# A minibinder against a Planctomycetales stress protein

A proline in one of the target's loops sat at the heart of the binding site, its ring surrounded by side chains of the starting design. The target was a stress protein from Planctomycetales, possibly a single domain of it, and the binder was a helical minibinder of 87 residues.

Target sequence: MAVQHMVWIRFKPEVSPERIRDHLDNLRSVRDRVPGVVELVIGENFTDRADGYTHGMIVTFNDRASLESYLPHPEHVKAAGPLRDDAQLMAMDIEH

Starting design: GFSEEEKKRVREEAKENYKLLKKGDIDKVIEAILGKNKSERAVRLVRAYLEYIKEENDEEFFLMQYEKAKDYLKDKDQDEFARDFFI

The two are predicted to dock like this:
């Protein structure tokens, strides 16, 4: 069953637009560096229903095992660590 | 955060644990990071992470990640650590 790993991102107010773009580019590059990522989309929230979260990311995997391999993968952790320093994160995982 | 003295102590601990990691003593490294009352999810994720790091031969990266993990665990339980550090 396919897995959607969904992340809500709320950048801190002091984080510049340039640094935000750098985070987004870095996260997009994870797709090519971590085996098992089928698709990765990330973008700016354009509605007012996300309780102040500014960006969203969806990472698609073929199965739970691929998600479980992605989470501890150094290329993912290298991107997620600095992101967590600059943003509040929330995640949800679903199967379909 | 760590004080400068705490950072120095944690860095030396990390260097010692890097030697253990390279020797294949992964369970000892997990114990050093998580302690004795380990959550199953935290152990699984940390083990997988350490297996990747062992193969990369990047001591500086390990030292940095060891310090970050220990700093996180000062204020968070292991389920919160597993959720947030590997989000």
């Amino acid at each position: 069953m396919a897995v959607q790993h969904m992340v809500w991102i709320r950048f801190k107010p002091e984080v510049s637009p340039e640094r935000i773009r750098d985070h987004l580019d870095n996260l997009r590059s994870v797709r090519d560096r971590v085996p098992g990522v089928v698709e990765l989309v990330i973008g700016e929230n354009f509605t007012d229903r996300a309780d102040g979260y500014t960006h969203g990311m969806i990472v698609t995997f073929n199965d739970r095992a691929s998600l479980e391999s992605y989470l501890p993968h150094p290329e993912h952790v290298k991107a997620a660590g600095p992101l967590r320093d600059d943003a509040q994160l929330m995640a949800m995982d679903i199967e379909h | 955060g760590f004080s400068e003295e705490e950072k120095k102590r944690v860095r030396e601990e990390a260097k010692e644990n890097y030697k253990l990691l390279k020797k294949g003593d992964i369970d000892k490294v997990i114990e050093a990071i998580l302690g004795k009352n380990k959550s199953e999810r935290a152990v699984r994720l940390v083990r997988a992470y350490l297996e990747y790091i062992k193969e990369e031969n990047d001591e500086e990266f390990f030292l940095m990640q060891y310090e970050k993990a220990k700093d996180y665990l000062k204020d968070k339980d292991q389920d919160e650590f597993a959720r947030d550090f590997f989000i």

All structures and binding effects described here are computed predictions, not experimental results.

The proline was the target's P72. The binder's third helix lay across it and the neighboring L71, H73 and P74, while the fourth helix touched target K78. The binder's tail met target V77, R84 and a strand running from L89 to A91. Each mutant was made from the running best, initially the starting design, and compared with it.

## L45V

L45V was predicted to weaken binding. Binder L45 had rested against target L71 and P72, and the shorter, branched valine may have been unable to cover both. The mutant could not be placed reliably on the target, so its contacts were unknown, and the change was dropped.

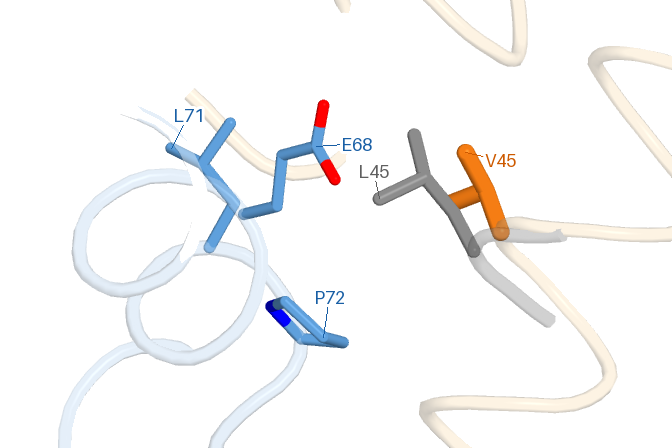
L45V beside target E68, L71 and P72, with the old side chain gray, the new one orange and target residues blue. Throughout, dashed lines are the polar contacts of just the one model drawn; the discussion ignores those that don't recur across predictions.

## Y52L+D84I+I87L

Predicted binding weakened with Y52L+D84I+I87L, and the starting design stayed. Binder Y52 had covered target P72, H73 and P74, and binder D84 had formed a backbone hydrogen bond to target R84. Binder I87 had bonded through its backbone to target H5 and H76 and lain against L89, M90 and A91. With no dependable model of the new complex, no single change could be blamed.

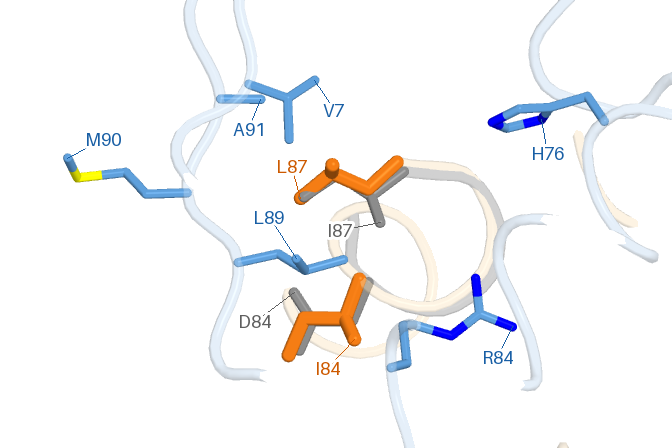
I87L and D84I with target V7, H76, R84, L89, M90 and A91.

## R44F+A48E+F86L

R44F+A48E+F86L was predicted to weaken binding greatly and was discarded. It removed binder R44's salt bridge to target E68, put a charge where A48 had touched target P72, and shrank F86, which had spanned target L71, P72 and V77. Any of these could have disturbed a largely nonpolar patch, but the binding geometry was too uncertain to tell.

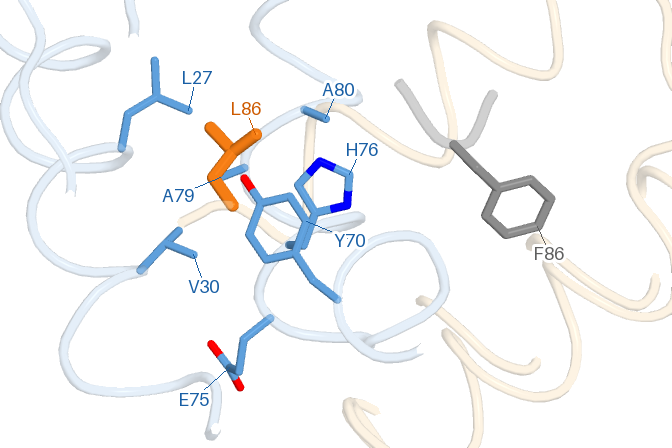
F86L, with the mutant laid onto the earlier design's pose, near target L27, V30, Y70, E75, H76, A79 and A80.

## R44S+F61Y+F86V

For R44S+F61Y+F86V, the prediction was much weaker binding, leaving the running best unchanged. Serine could not supply the charge that had paired with target E68, and tyrosine added a hydroxyl to the ring beside target K78. Valine offered far less surface than binder F86. Again no trustworthy arrangement emerged to show which mattered.

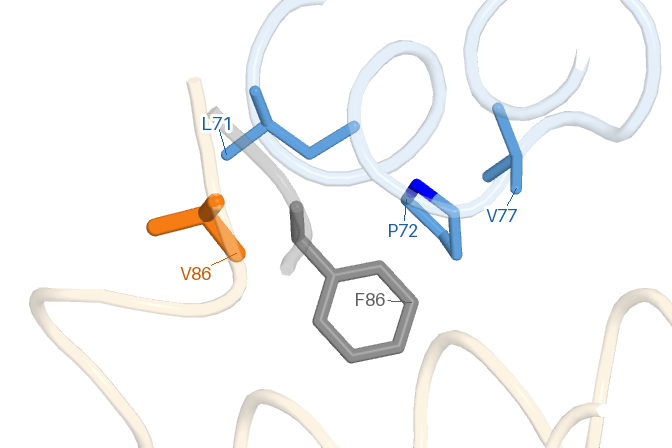
F86V with target L71, P72 and V77.

## Y49T

Y49T was predicted to strengthen binding and became the running best. The binder's tyrosine had lain over target P72, P74 and V77, whereas threonine made a hydrogen bond to the P72 backbone. Binder F61 gained contact with target P74 and V77, and binder Q65 reached V77. Binder E56 moved off P74 and away from the like charge of target E75. Removing the tyrosine may have let the fourth helix settle closer.

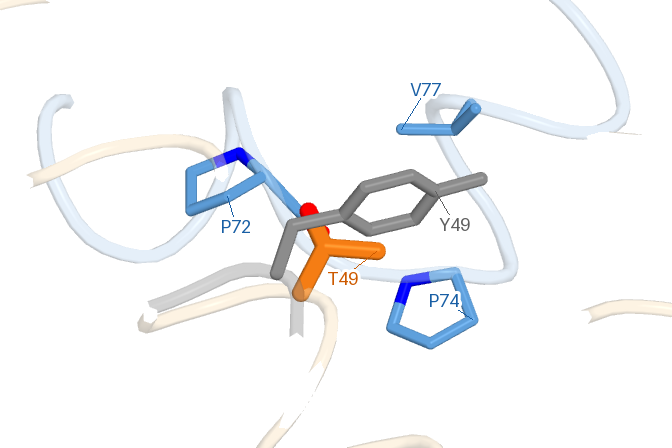
Y49T with target P72, P74 and V77.

## T49K+D58T+K68R

T49K+D58T+K68R was predicted to weaken binding sharply and was not kept. Lysine at binder position 49 touched target P72 and V77 but gave up the hydrogen bond, and D58T removed a salt bridge to target K78. Arginine at binder position 68 preserved a bridge to target D85 and added contact with G81. Binder L45 lost P72, while F61 and F86 lost V77, suggesting a looser nonpolar center.

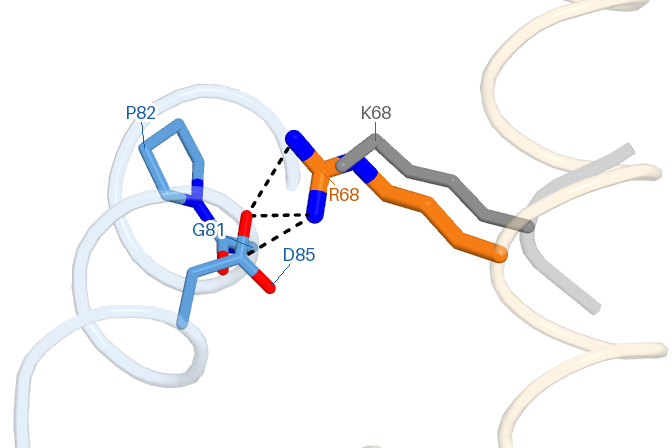
K68R with target G81, P82 and D85.

## A48V

Binding was predicted to weaken with A48V, so alanine stayed. Both side chains touched target P72, and the contacts did not explain the difference. Valine may have crowded a tight space, or its branched shape may have suited the helix less well.

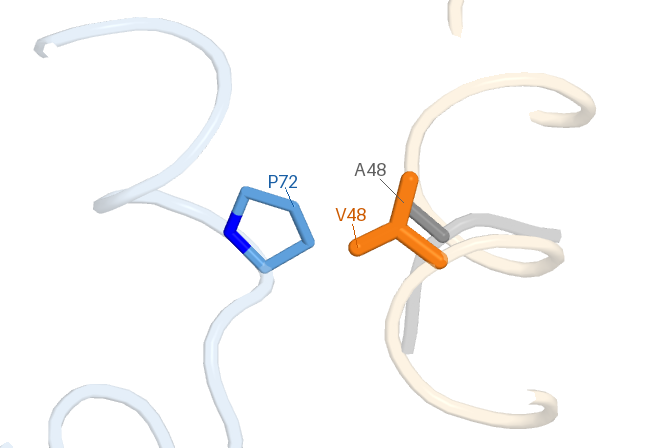
A48V against target P72.

## F61M+Q65K+F85A

A large weakening of binding was predicted for F61M+Q65K+F85A, which was set aside. Binder F61 had contacted target P74, V77 and K78, Q65 had touched V77, and F85 had both leaned on and hydrogen-bonded to target R84. Losing two aromatic rings plausibly cost packing, although the mutant's position on the target remained unresolved.

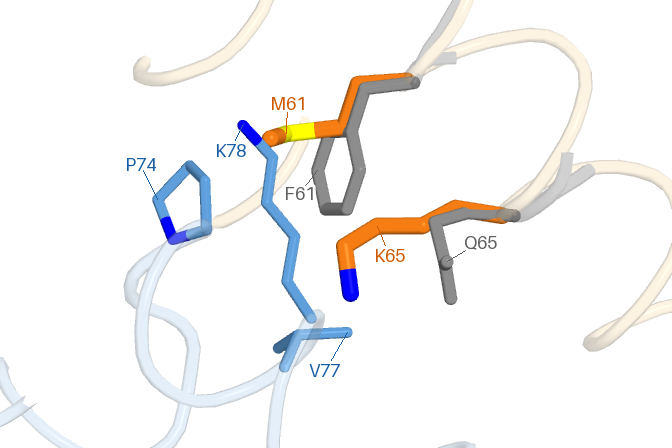
F61M and Q65K, with the mutant laid onto the earlier design's pose, near target P74, V77 and K78.

## R44N+T49F

R44N+T49F was predicted to strengthen binding and took over as the running best. Binder R44 no longer had a stable partner on the target, and asparagine found none. Phenylalanine exchanged threonine's hydrogen bond for packing against target P72 and V77. Binder Y52 gained a hydrogen bond to the backbone of target S69, and binder I53 and E56 met P74. A ring without tyrosine's hydroxyl may have suited this nonpolar spot, but the two changes were not tested apart.

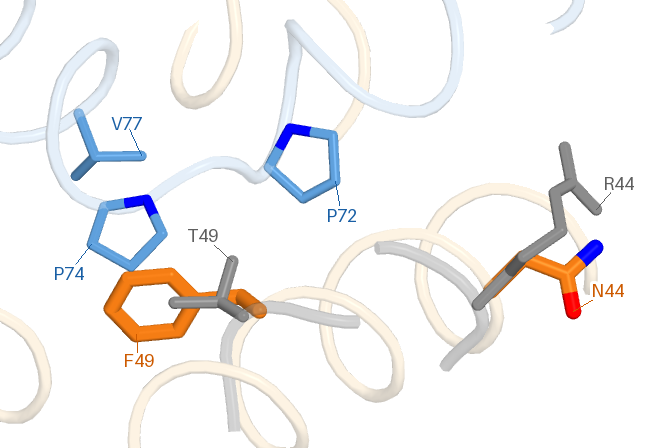
T49F and R44N with target P72, P74 and V77.

## I53H

I53H was predicted to weaken binding severely and was rejected. The binder's isoleucine had sat against target P74, which histidine only grazed. Binder E56 also came near the like charge of target E75, and a new salt bridge from binder R41 to target E68 did not compensate. P74 appeared to favor a nonpolar partner here.

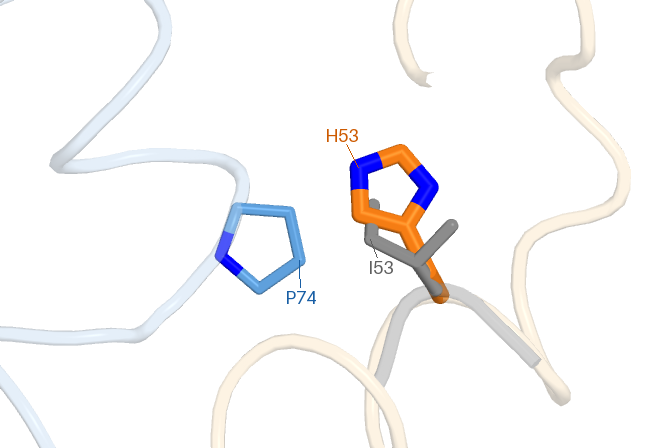
I53H beside target P74.

## K38L+D75E+D77S

Predicted binding strengthened with K38L+D75E+D77S, making it the running best. None of these binder positions held a lasting contact with the target before or after. The one new interaction was a salt bridge between binder R41 and target E68. The effect was presumably indirect, perhaps through loop shape or charge balance, and could not be assigned to one change.

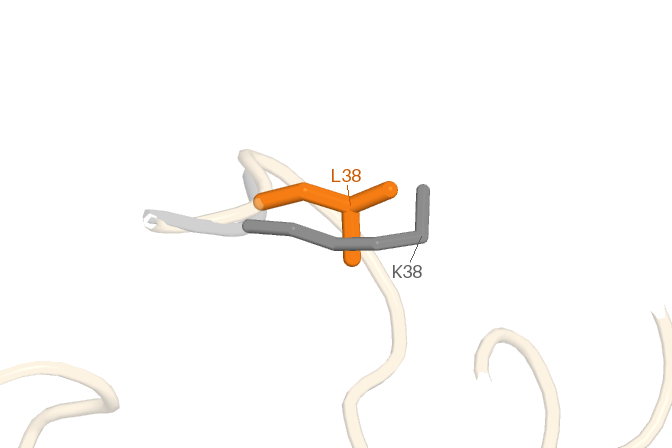
K38L, with no target residue close enough to be drawn.

## Y52G

Y52G was predicted to weaken binding greatly, and tyrosine was retained. It had covered target P72, H73 and P74 and bonded to the S69 backbone, while glycine scarcely reached P74. Binder E56 and F61 lost P74 and R41 lost its bridge, although E56 paired with target K78. The tyrosine probably anchored the third helix, which a flexible glycine could also have destabilized.

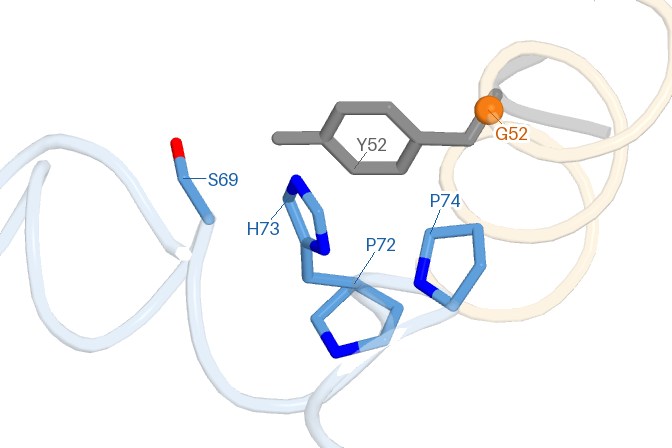
Y52G with target S69, P72, H73 and P74.

## R41E+L45A

R41E+L45A brought a steep predicted weakening of binding and went no further. Reversing the charge at binder position 41 ended the bridge to target E68. Alanine at 45 lost target L71 and only brushed P72. In the binder's tail, F86 gained a backbone hydrogen bond to target H76, but F85 stopped packing against target R84 and I87 left L89 and M90.

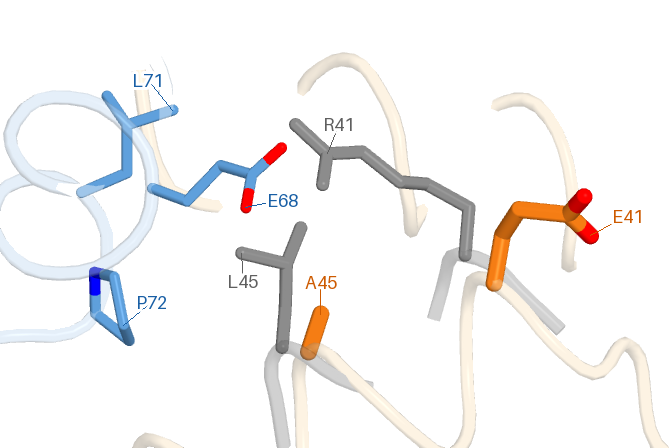
L45A and R41E with target E68, L71 and P72.

## F49L+K68M+D84K

Much weaker binding was predicted for F49L+K68M+D84K, so the running best stood. Leucine at binder position 49 kept target P72 but traded V77 for P74. Uncharged methionine touched target G81 and could not pair with D85. Lysine at binder position 84 lost the backbone bond to target R84, perhaps through charge repulsion. The binder's R41 bridge, Y52 hydrogen bond and I53 packing also disappeared.

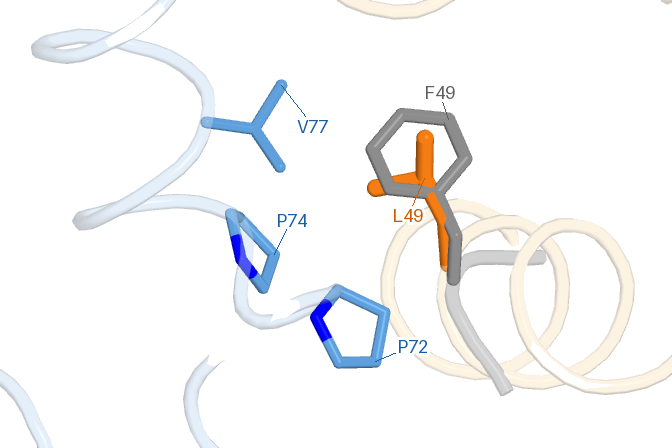
F49L with target P72, P74 and V77.

## R41N+F49V+D84M

R41N+F49V+D84M was predicted to weaken binding substantially and was not adopted. Asparagine lost the bridge to target E68, valine reached P72 but not V77, and methionine merely skimmed R84 and L89. Binder Y52 lost its bond to target S69, and I53 and E56 left P74. Those contacts had arrived alongside F49, hinting that its ring helped seat the helix.

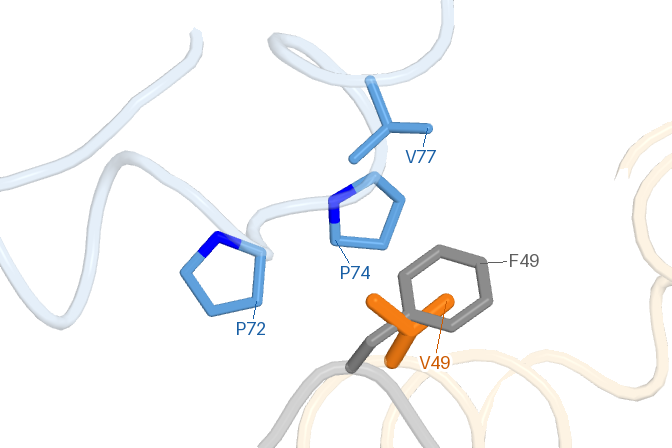
F49V with target P72, P74 and V77.

## I87S

I87S was predicted to weaken binding, and the binder kept its terminal isoleucine. Serine preserved the backbone bond to target H76 and added a hydrogen bond to R84, but gave up packing against L89, M90 and A91. Covering that nonpolar strand seemed to be worth more than the new polar contact.

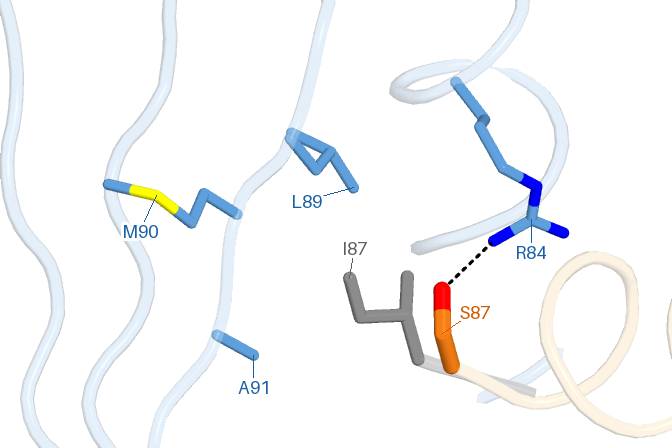
I87S with target R84, L89, M90 and A91.

## L45I

The prediction for L45I was weaker binding, so leucine remained. Isoleucine held target P72 but missed L71. The binder's R41 bridge was lost too, along with the packing of F85 on target R84 and of I87 on M90. Since the two side chains are equal in size, shape probably mattered: isoleucine, like valine, branches next to the backbone.

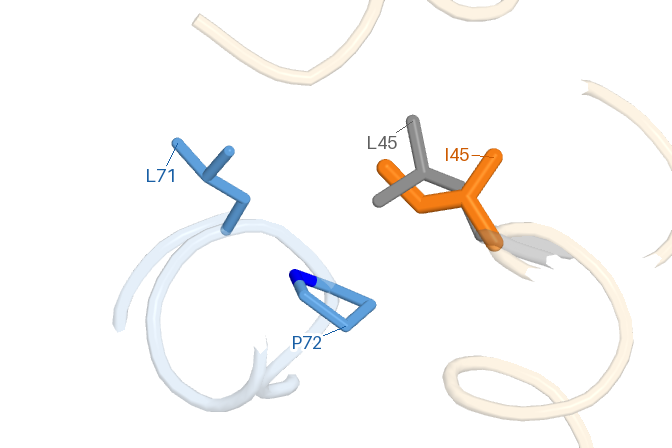
L45I with target L71 and P72.

## L45D+K68R+D84E

L45D+K68R+D84E was predicted to weaken binding heavily and was discarded. Aspartate lost target L71 and hardly met P72, placing a charge beside nonpolar surface. Arginine kept the bridge to target D85 and both touched and hydrogen-bonded to G81, while glutamate kept the backbone bond to R84. Binder Y72 reached target R84 and I87 reached V7, but the same contacts of R41, F85 and I87 vanished as with L45I. That made L45D a plausible, though unisolated, cause.

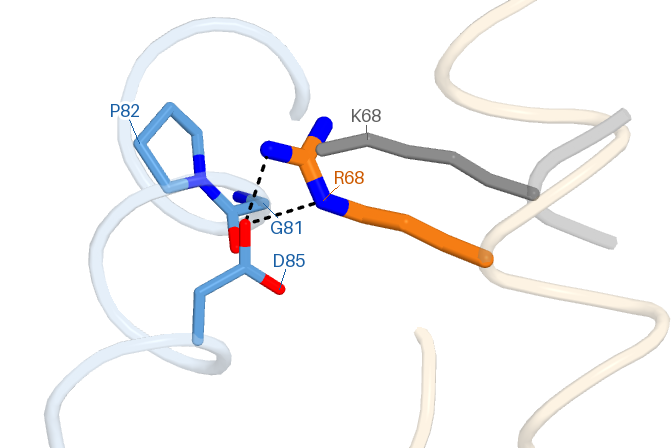
K68R with target G81, P82 and D85.

## The final design

The best design overall came from the K38L+D75E+D77S mutant and differed from the start by K38L+R44N+Y49F+D75E+D77S. It was predicted to bind far more strongly than the starting design, with a confidently modelled interface.

Final design: GFSEEEKKRVREEAKENYKLLKKGDIDKVIEAILGKNLSERAVNLVRAFLEYIKEENDEEFFLMQYEKAKDYLKEKSQDEFARDFFI

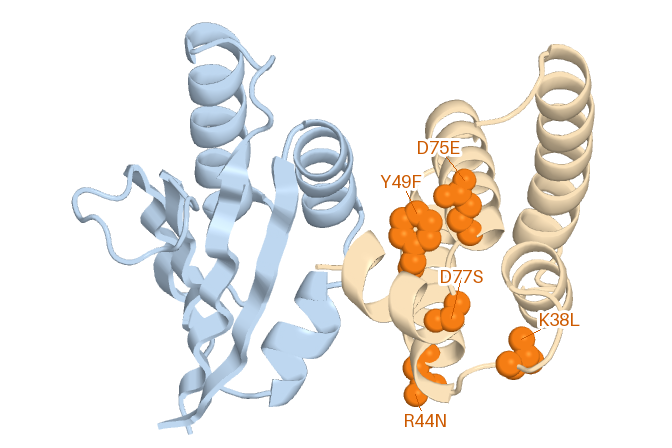
The whole final complex, with the target pale blue, the binder pale orange and side chains that differ from the start as orange spheres.

## What this target wants from a binder

The predictions favored close nonpolar packing around target L71, P72, P74 and V77. Single changes supported leucine at binder position 45, a small alanine at 48, tyrosine at 52 and isoleucine at 53. At 49, threonine outperformed tyrosine, and phenylalanine did better still in the company of R44N. Binder F61 and F86 completed the patch, though neither was changed alone.

Around this center, the favored design paired binder R41 with target E68 and binder K68 with target D85. Its tail made backbone hydrogen bonds to target R84 and H76, and nonpolar I87 covered the strand from L89 to A91. Evidence for the charge pairs was less direct, since those binder residues were only changed in combination.

The predictions argued against branching next to the backbone at binder positions 45 and 48, stripping the side chain from 52, and placing polar residues at 53 or 87. Extra salt bridges and hydrogen bonds at the edge did not rescue mutants that had lost nonpolar packing.